The surface we are looking at is a largely helical patch on 5-carboxymethyl-2-hydroxymuconate isomerase from Chitinimonas. Small nonpolar side chains make up much of it, and a nanobody covers it with both framework and CDR residues.

Here is the target: MPHITLEYSDNLPDQPDFRALFAELHQALVSLGDVQVNDIKSRAIKLTDWYAGDGNPRHAFVHLKLYFINRRTDEFKRRALAVMQPIVAAHYATSLNERDCQLCFELVDIQGDYYAKIVSN

And here is the starting nanobody: QLQLVESGGGLVQPGGSLRLSCEASGSSISNDNVAWYRQAPGKQRELVAWISDEGDTRYADSVKGRFTISRDNAKNTVYLQMNSLRPEDTAIYYCAAEEKRGYIIRYHWGKGTPVTVSS

In silico complex, binder last:
């Protein structure tokens, strides 16, 4: 752990290179300290069935959820969200300009006693 | 209404230096995070450098050690010092301010200033 899940509406004009995006996000999180690059798993999920606000076709969204085990300070959590925002904004710059687009960022605390990982030898 | 104007771009030889300025008007950016982005023809826009309202900085790996972002809140201006320029630094450079209102962030983009690094 951590995990990143990025969900996005399928009407965005940007087509991010998700390998590049996630590599940048992983390095940004590592730069905070006390984060190991090989523990981070990221995925993007294209949404085909969605509805936003009043249904105006100009509405578009991206929702990034960042999962951490709940042992971090509030300051660490704020910094983690802050370092990802300009990176994601770069990859969706056209969408922010040409749509009513919202990039939403949420940190999700995971209870450490309810998370497990099996590693290979 | 917050407006950003970039300046300082131009043509420069490899190994040269340029200093970009992003001057804000209409409101103060002292409480905003500010970033420089760049976009080369046919490529995706990328984050180059970022500075928080508290002065923390981040850089793309491709520019670390060569570029320095700084802010002068008294002049409502953010700078990008670009040293040891390379042809791959050729792009339109954009300034953006992250205006925070609670959990909502508004991105305000400048129109860009072109930089060409060519021998």
């Amino acid at each position: 752990m951590p995990h990143i899940t990025l969900e996005y509406s399928d009407n965005l004009p940007d087509q991010p290179d998700f390998r590049a995006l996630f590599a940048e996000l992983h390095q940004a999180l590592v730069s905070l300290g006390d984060v190991q690059v090989n523990d981070i798993k990221s995925r993007a999920i294209k949404l085909t069935d969605w509805y936003a606000g009043d249904g105006n076709p100009r509405h578009a969204f991206v929702h990034l959820k960042l999962y951490f085990i709940n042992r971090r300070t509030d300051e660490f959590k704020r910094r983690a969200l802050a370092v990802m925002q300009p990176i994601v904004a770069a990859h969706y710059a056209t969408s922010l300009n040409e749509r009513d687009c919202q990039l939403c960022f949420e940190l999700v605390d995971i209870q450490g006693d309810y998370y497990a990982k099996i590693v290979s030898n | 209404q917050l407006q950003l104007v970039e300046s300082g771009g131009g043509l420069v030889q490899p190994g040269g230096s340029l200093r970009l300025s992003c001057e804000a008007s209409g409101s103060s950016i002292s409480n905003d995070n500010v970033a420089w982005y760049r976009q080369a023809p046919g490529k995706q826009r990328e984050l180059v450098a970022w500075i928080s309202d508290e002065g923390d900085t981040r850089y793309a790996d491709s520019v670390k050690g060569r570029f320095t972002i700084s802010r002068d809140n008294a002049k409502n201006t953010v700078y990008l010092q670009m040293n040891s320029l390379r042809p791959e630094d050729t792009a339109i450079y954009y300034c953006a301010a992250e205006e925070k209102r609670g959990y909502i962030i508004r991105y305000h983009w400048g129109k860009g200033t072109p930089v060409t690094v060519s021998s």

Every structure and every effect on binding here is a computed estimate that no experiment has checked. Numbering runs sequentially along each chain, without an antibody scheme.

At the start, the binder's framework residues Y37 and Q44 hydrogen-bond to the target's P86 backbone and H91, respectively. Binder L47 also rests on that proline, while R45 and W109 meet target A93. From the CDRs come W50, R58 and Y107. All substitutions are in the binder, and each variant is built on, and compared with, the best design so far.

## Variant 1

We begin with R58K/Y107T, and predicted affinity falls sharply. Beforehand, R58 in CDR2 lies against target A28 and V83, and Y107 in CDR3 covers target A89. The variant cannot be placed reliably on the target, so keeping a positive charge at 58 is evidently not enough in this pair.

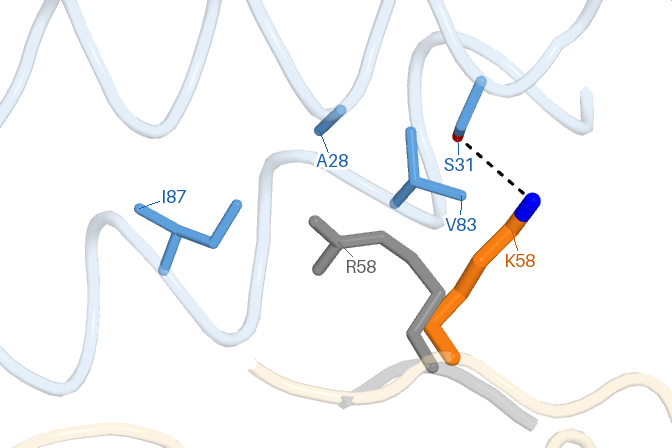
R58K is shown with the old side chain in gray, the new one in orange, and target A28, S31, V83 and I87 in blue. Dashes in these pictures mark polar contacts in a single prediction; the text follows the consensus of the predictions, so the two can differ.

## Variant 2

W50L/R58F/E98H is predicted to be strongly deleterious. W50 in CDR2 normally spans target A82 and P86, while E98 in CDR3 only grazes target Q85 and P86. No dependable binding geometry emerges. Losing the broad tryptophan ring is one plausible cause, though the other substitutions may contribute.

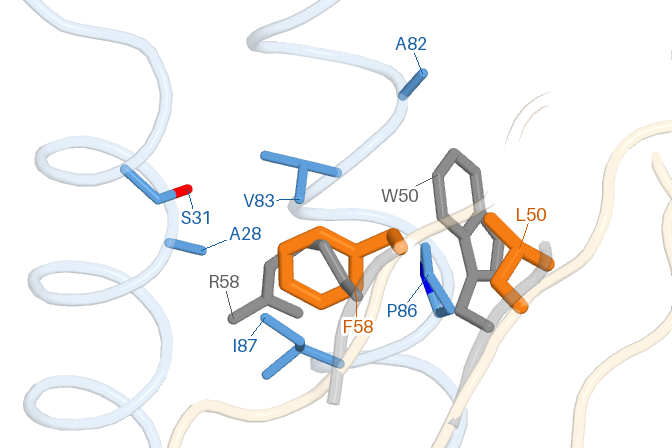
R58F and W50L appear beside target A28, S31, A82, V83, P86 and I87.

## Variant 3

With W50F/I105T, predicted affinity again drops steeply. I105 in CDR3 starts with just a light touch on target Q85, and the new contacts are uncertain. We might infer that phenylalanine, although aromatic, is too small to replace tryptophan over target A82 and P86.

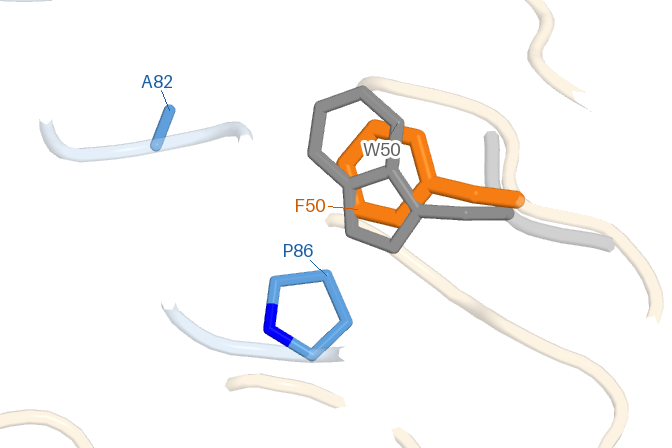
W50F is shown with target A82 and P86.

## Variant 4

Next comes R58G/E98R, predicted to be severely damaging. Glycine removes the side chain that meets target A28 and V83, and arginine reverses the charge near target Q85. Either could matter, and the modelled complex is too uncertain to separate them.

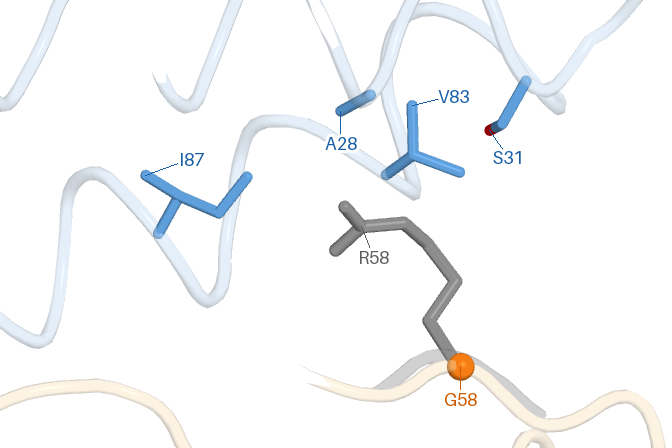
R58G is laid onto the earlier design's pose, with target A28, S31, V83 and I87.

## Variant 5

W50L/R58V/Y107Q is predicted to be deleterious. All three side chains shrink, at positions that cover target P86, V83 and A89, respectively. Reduced coverage is a reasonable guess, but we have no trustworthy arrangement to check it against.

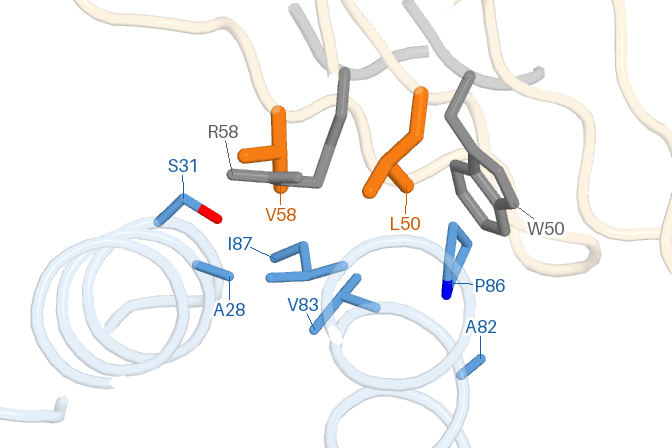
R58V and W50L are drawn with target A28, S31, A82, V83, P86 and I87.

## Variant 6

Predicted affinity falls with W50L/E98M/I105N, and this time we can inspect the contacts. L50 keeps target P86 but loses A82, and M98 makes no lasting contact. N105 gains a hydrogen bond to target Q85, while binder Q44 loses its bond to the backbone of target H91. The new polar contact apparently does not repay those losses.

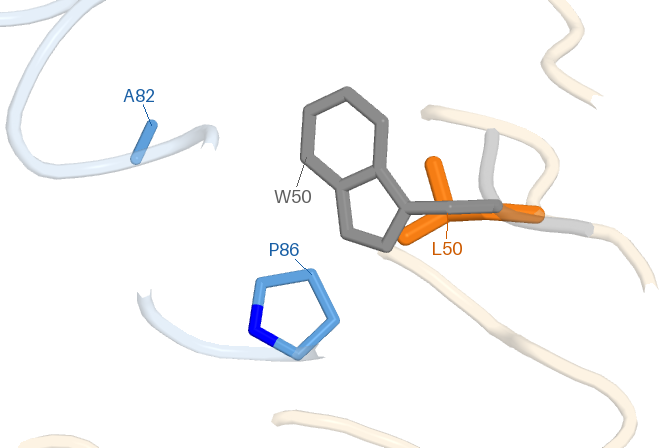
W50L appears next to target A82 and P86.

## Variant 7

W50L/E98T/Y107N brings a large fall in predicted affinity. The aromatic rings over target P86 and A89 both disappear, and the binder's position becomes unclear. Leucine and asparagine probably offer too little surface to stand in for them.

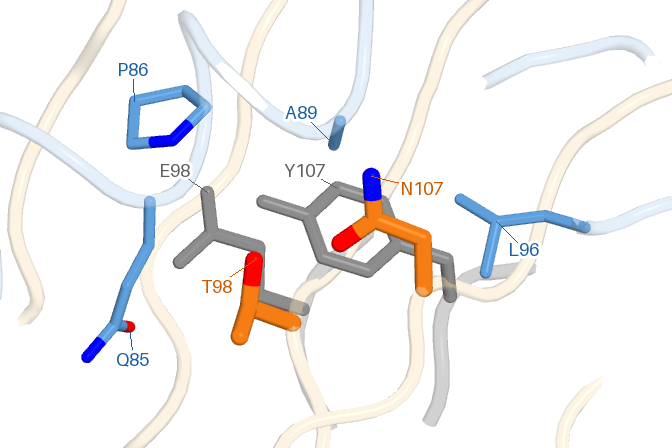
Y107N and E98T are shown with target Q85, P86, A89 and L96.

## Variant 8

I105Q/Y107L is predicted to be neutral. Q105 brushes target Q85 as isoleucine does, and L107 only skims target A89 and L96. Elsewhere, binder D56 gains a salt bridge to target R79, and binder R58 a hydrogen bond to target S31. These may offset the looser fit at 107. The substitutions are not kept.

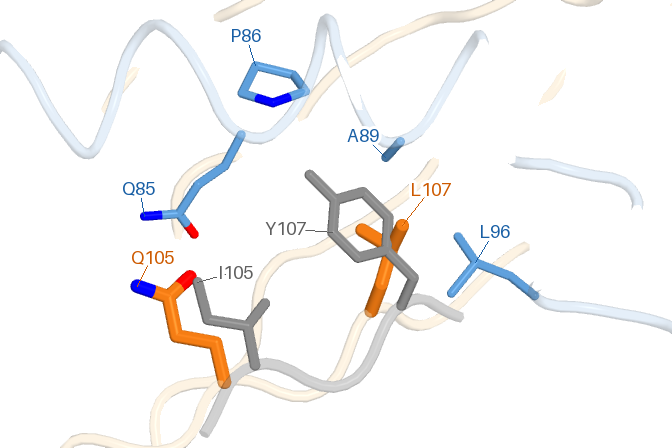
Y107L and I105Q appear with target Q85, P86, A89 and L96.

## Variant 9

E98P/Y107E is predicted to be highly damaging. The complex is poorly defined, so we can only reason from chemistry. Proline constrains the CDR3 backbone, and glutamate puts a charge where tyrosine covers the methyl group of target A89.

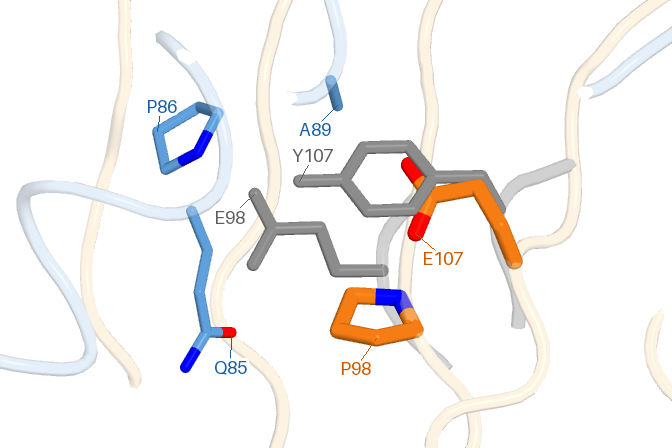
Y107E and E98P are drawn beside target Q85, P86 and A89.

## Variant 10

For W50V/E98L/Y107Q, predicted affinity drops a long way. As in variant 7, the rings facing target P86 and A89 go together, and no convincing placement remains. A nonpolar residue at 98 does not appear to compensate.

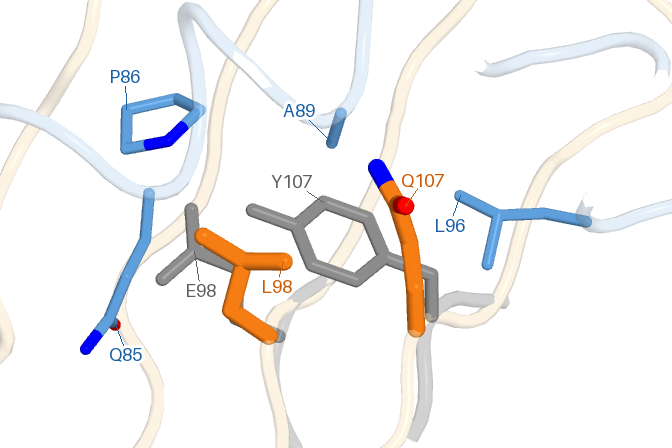
Y107Q and E98L are shown near target Q85, P86, A89 and L96.

## Variant 11

R58E/I105R is predicted to be strongly deleterious. Its contacts cannot be read with confidence. Arginine at 58 can lay a long hydrocarbon stem against target A28 and V83, whereas glutamate may bring charge too close to them. The added charge at 105 could also be responsible.

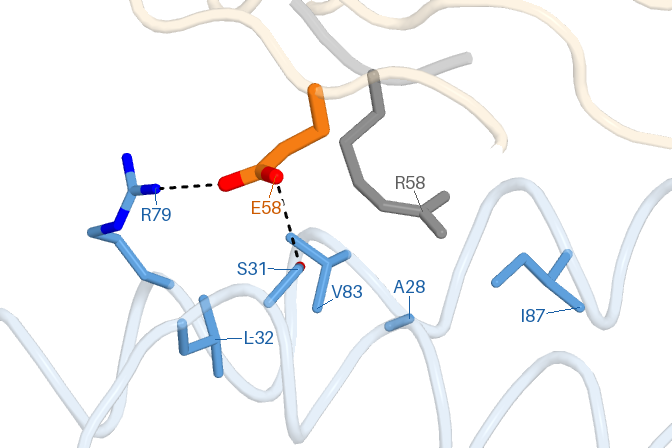
R58E appears among target A28, S31, L32, R79, V83 and I87.

## Variant 12

With E98P/Y107I, predicted affinity falls. Isoleucine keeps the position opposite target A89 nonpolar, which may explain why the loss is milder than with E98P/Y107E. Neither variant gives a structure firm enough to confirm that.

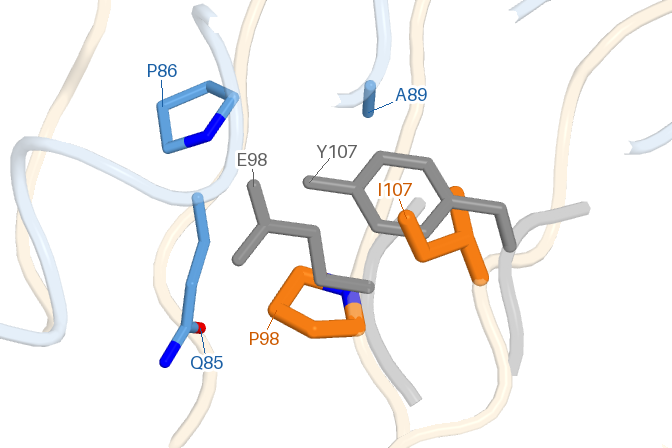
Y107I and E98P are shown with target Q85, P86 and A89.

## Variant 13

R58Q/I105H/Y107W is predicted to be damaging. A polar amide takes the position facing target A28 and V83, and a larger ring the one facing target A89. How this variant sits is unresolved, so contacts do not explain the loss.

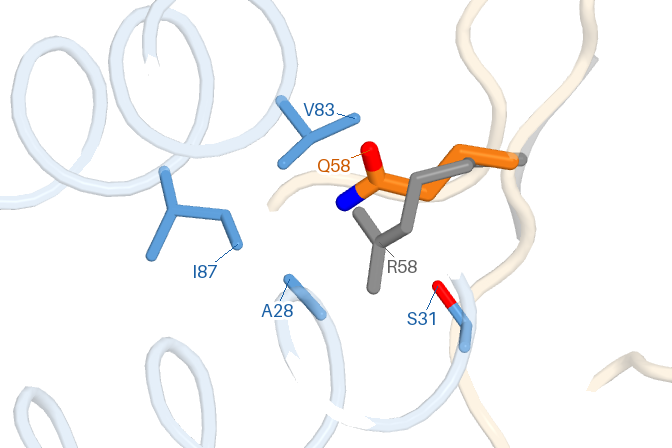
R58Q is drawn with target A28, S31, V83 and I87.

## Variant 14

E54D/E98Q is predicted to be tolerated, with essentially no change. Position 54 in CDR2 has no stable contact either way, and Q98 grazes target Q85 and P86 just as glutamate does. Binder R58 gains a hydrogen bond to target S31. The charge at 98 seems dispensable, but the starting nanobody remains the best design so far.

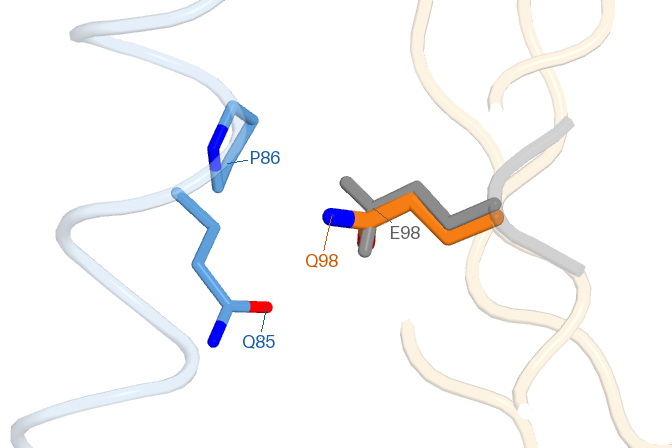
E98Q appears beside target Q85 and P86.

## Variant 15

With N31I/R58L/Y107F, predicted affinity rises. L58 keeps the contacts with target A28 and V83, F107 keeps target A89, and position 31 in CDR1 still makes no persistent contact. Binder W50 now also reaches target V83, and binder D56 forms a salt bridge with target R79.

Shedding a charge and a hydroxyl while preserving the packing plausibly suits this nonpolar surface, although we cannot credit any one substitution. All three carry forward in the new best design so far.

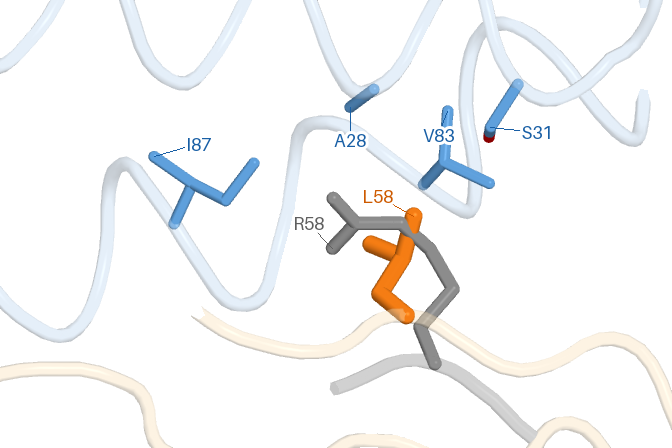
R58L is shown with target A28, S31, V83 and I87.

## Variant 16

W50M/D56E is predicted to be severely deleterious. A flexible chain replaces the flat ring over target A82, V83 and P86, and the acid paired with target R79 grows longer. Either might upset the fit, but the binder has no reliable position to examine. We stay with variant 15.

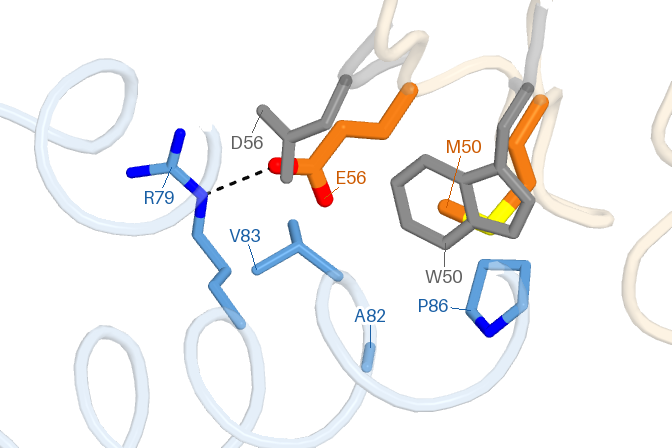
W50M and D56E are drawn with target R79, A82, V83 and P86.

## Variant 17

I31D/L58M is predicted to be beneficial. M58 retains target A28 and V83 and extends to I87, while D31, like isoleucine before it, has no consistent partner on the target. Methionine's longer reach is the likelier explanation, though it is not tested alone. This becomes the best design so far.

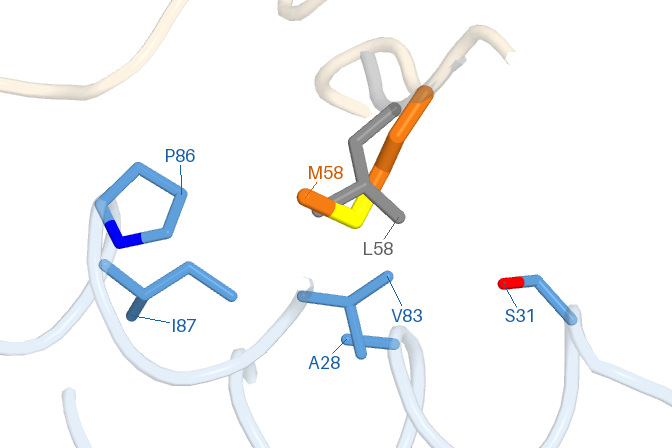
L58M appears with target A28, S31, V83, P86 and I87.

## Variant 18

D56W/M58L is predicted to be advantageous. Position 56 in CDR2 gives up its salt bridge, and the tryptophan instead lies against target L32, R79 and V83. Returning to leucine at 58 keeps target A28 and V83 but loses I87. The broad new ring probably outweighs both losses, since an arginine offers packing surface as well as charge. Both substitutions are kept.

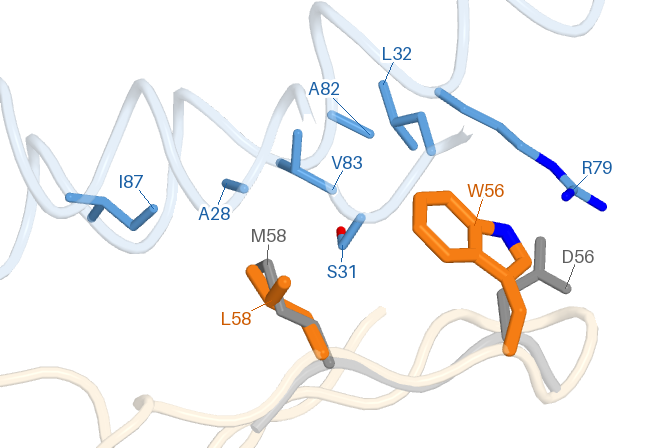
M58L and D56W are shown with target A28, S31, L32, R79, A82, V83 and I87.

## The resulting design

Variant 18 is the best overall, with predicted affinity far above the start and a confidently modelled interface. Its net substitutions are N31D/D56W/R58L/Y107F.

Here is its sequence: QLQLVESGGGLVQPGGSLRLSCEASGSSISDDNVAWYRQAPGKQRELVAWISDEGWTLYADSVKGRFTISRDNAKNTVYLQMNSLRPEDTAIYYCAAEEKRGYIIRFHWGKGTPVTVSS

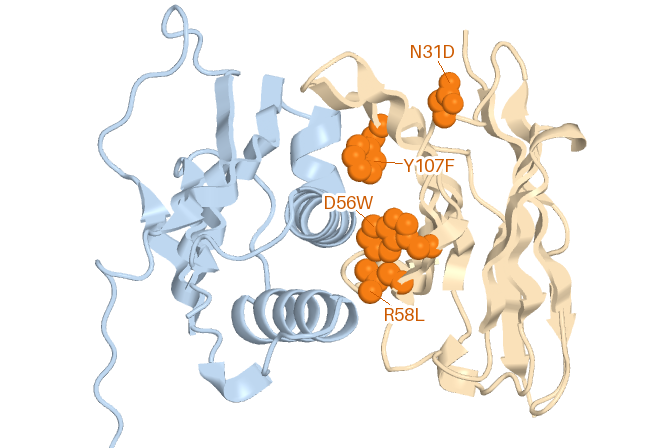
The whole final complex has the target in pale blue and the binder in pale orange, with side chains that differ from the start as orange spheres.

So what does this target want? The predictions favor broad nonpolar coverage of its helices, supported by framework contacts that are never substituted here. Binder Y37 and Q44 supply hydrogen bonds to the target's P86 backbone and H91, while binder L47 and R45 rest on target P86 and A93.

In CDR2, they favor tryptophan at 50 over target A82, V83 and P86, tryptophan at 56 against target L32, R79 and V83, and leucine or methionine at 58 against target A28 and V83. In CDR3, phenylalanine at 107 suits target A89. Binder positions 31, 54, 98 and 105 contribute little direct contact.

The predictions argue against replacing W50, putting proline at 98, or placing small polar or acidic residues at 107. Being nonpolar is no guarantee either, since phenylalanine and valine at 58, and isoleucine and tryptophan at 107, appear only in variants predicted to bind less well. Because substitutions always come in groups, these preferences remain inferences. Taken together, they favor keeping the central tryptophan and surrounding it with nonpolar side chains sized to fit.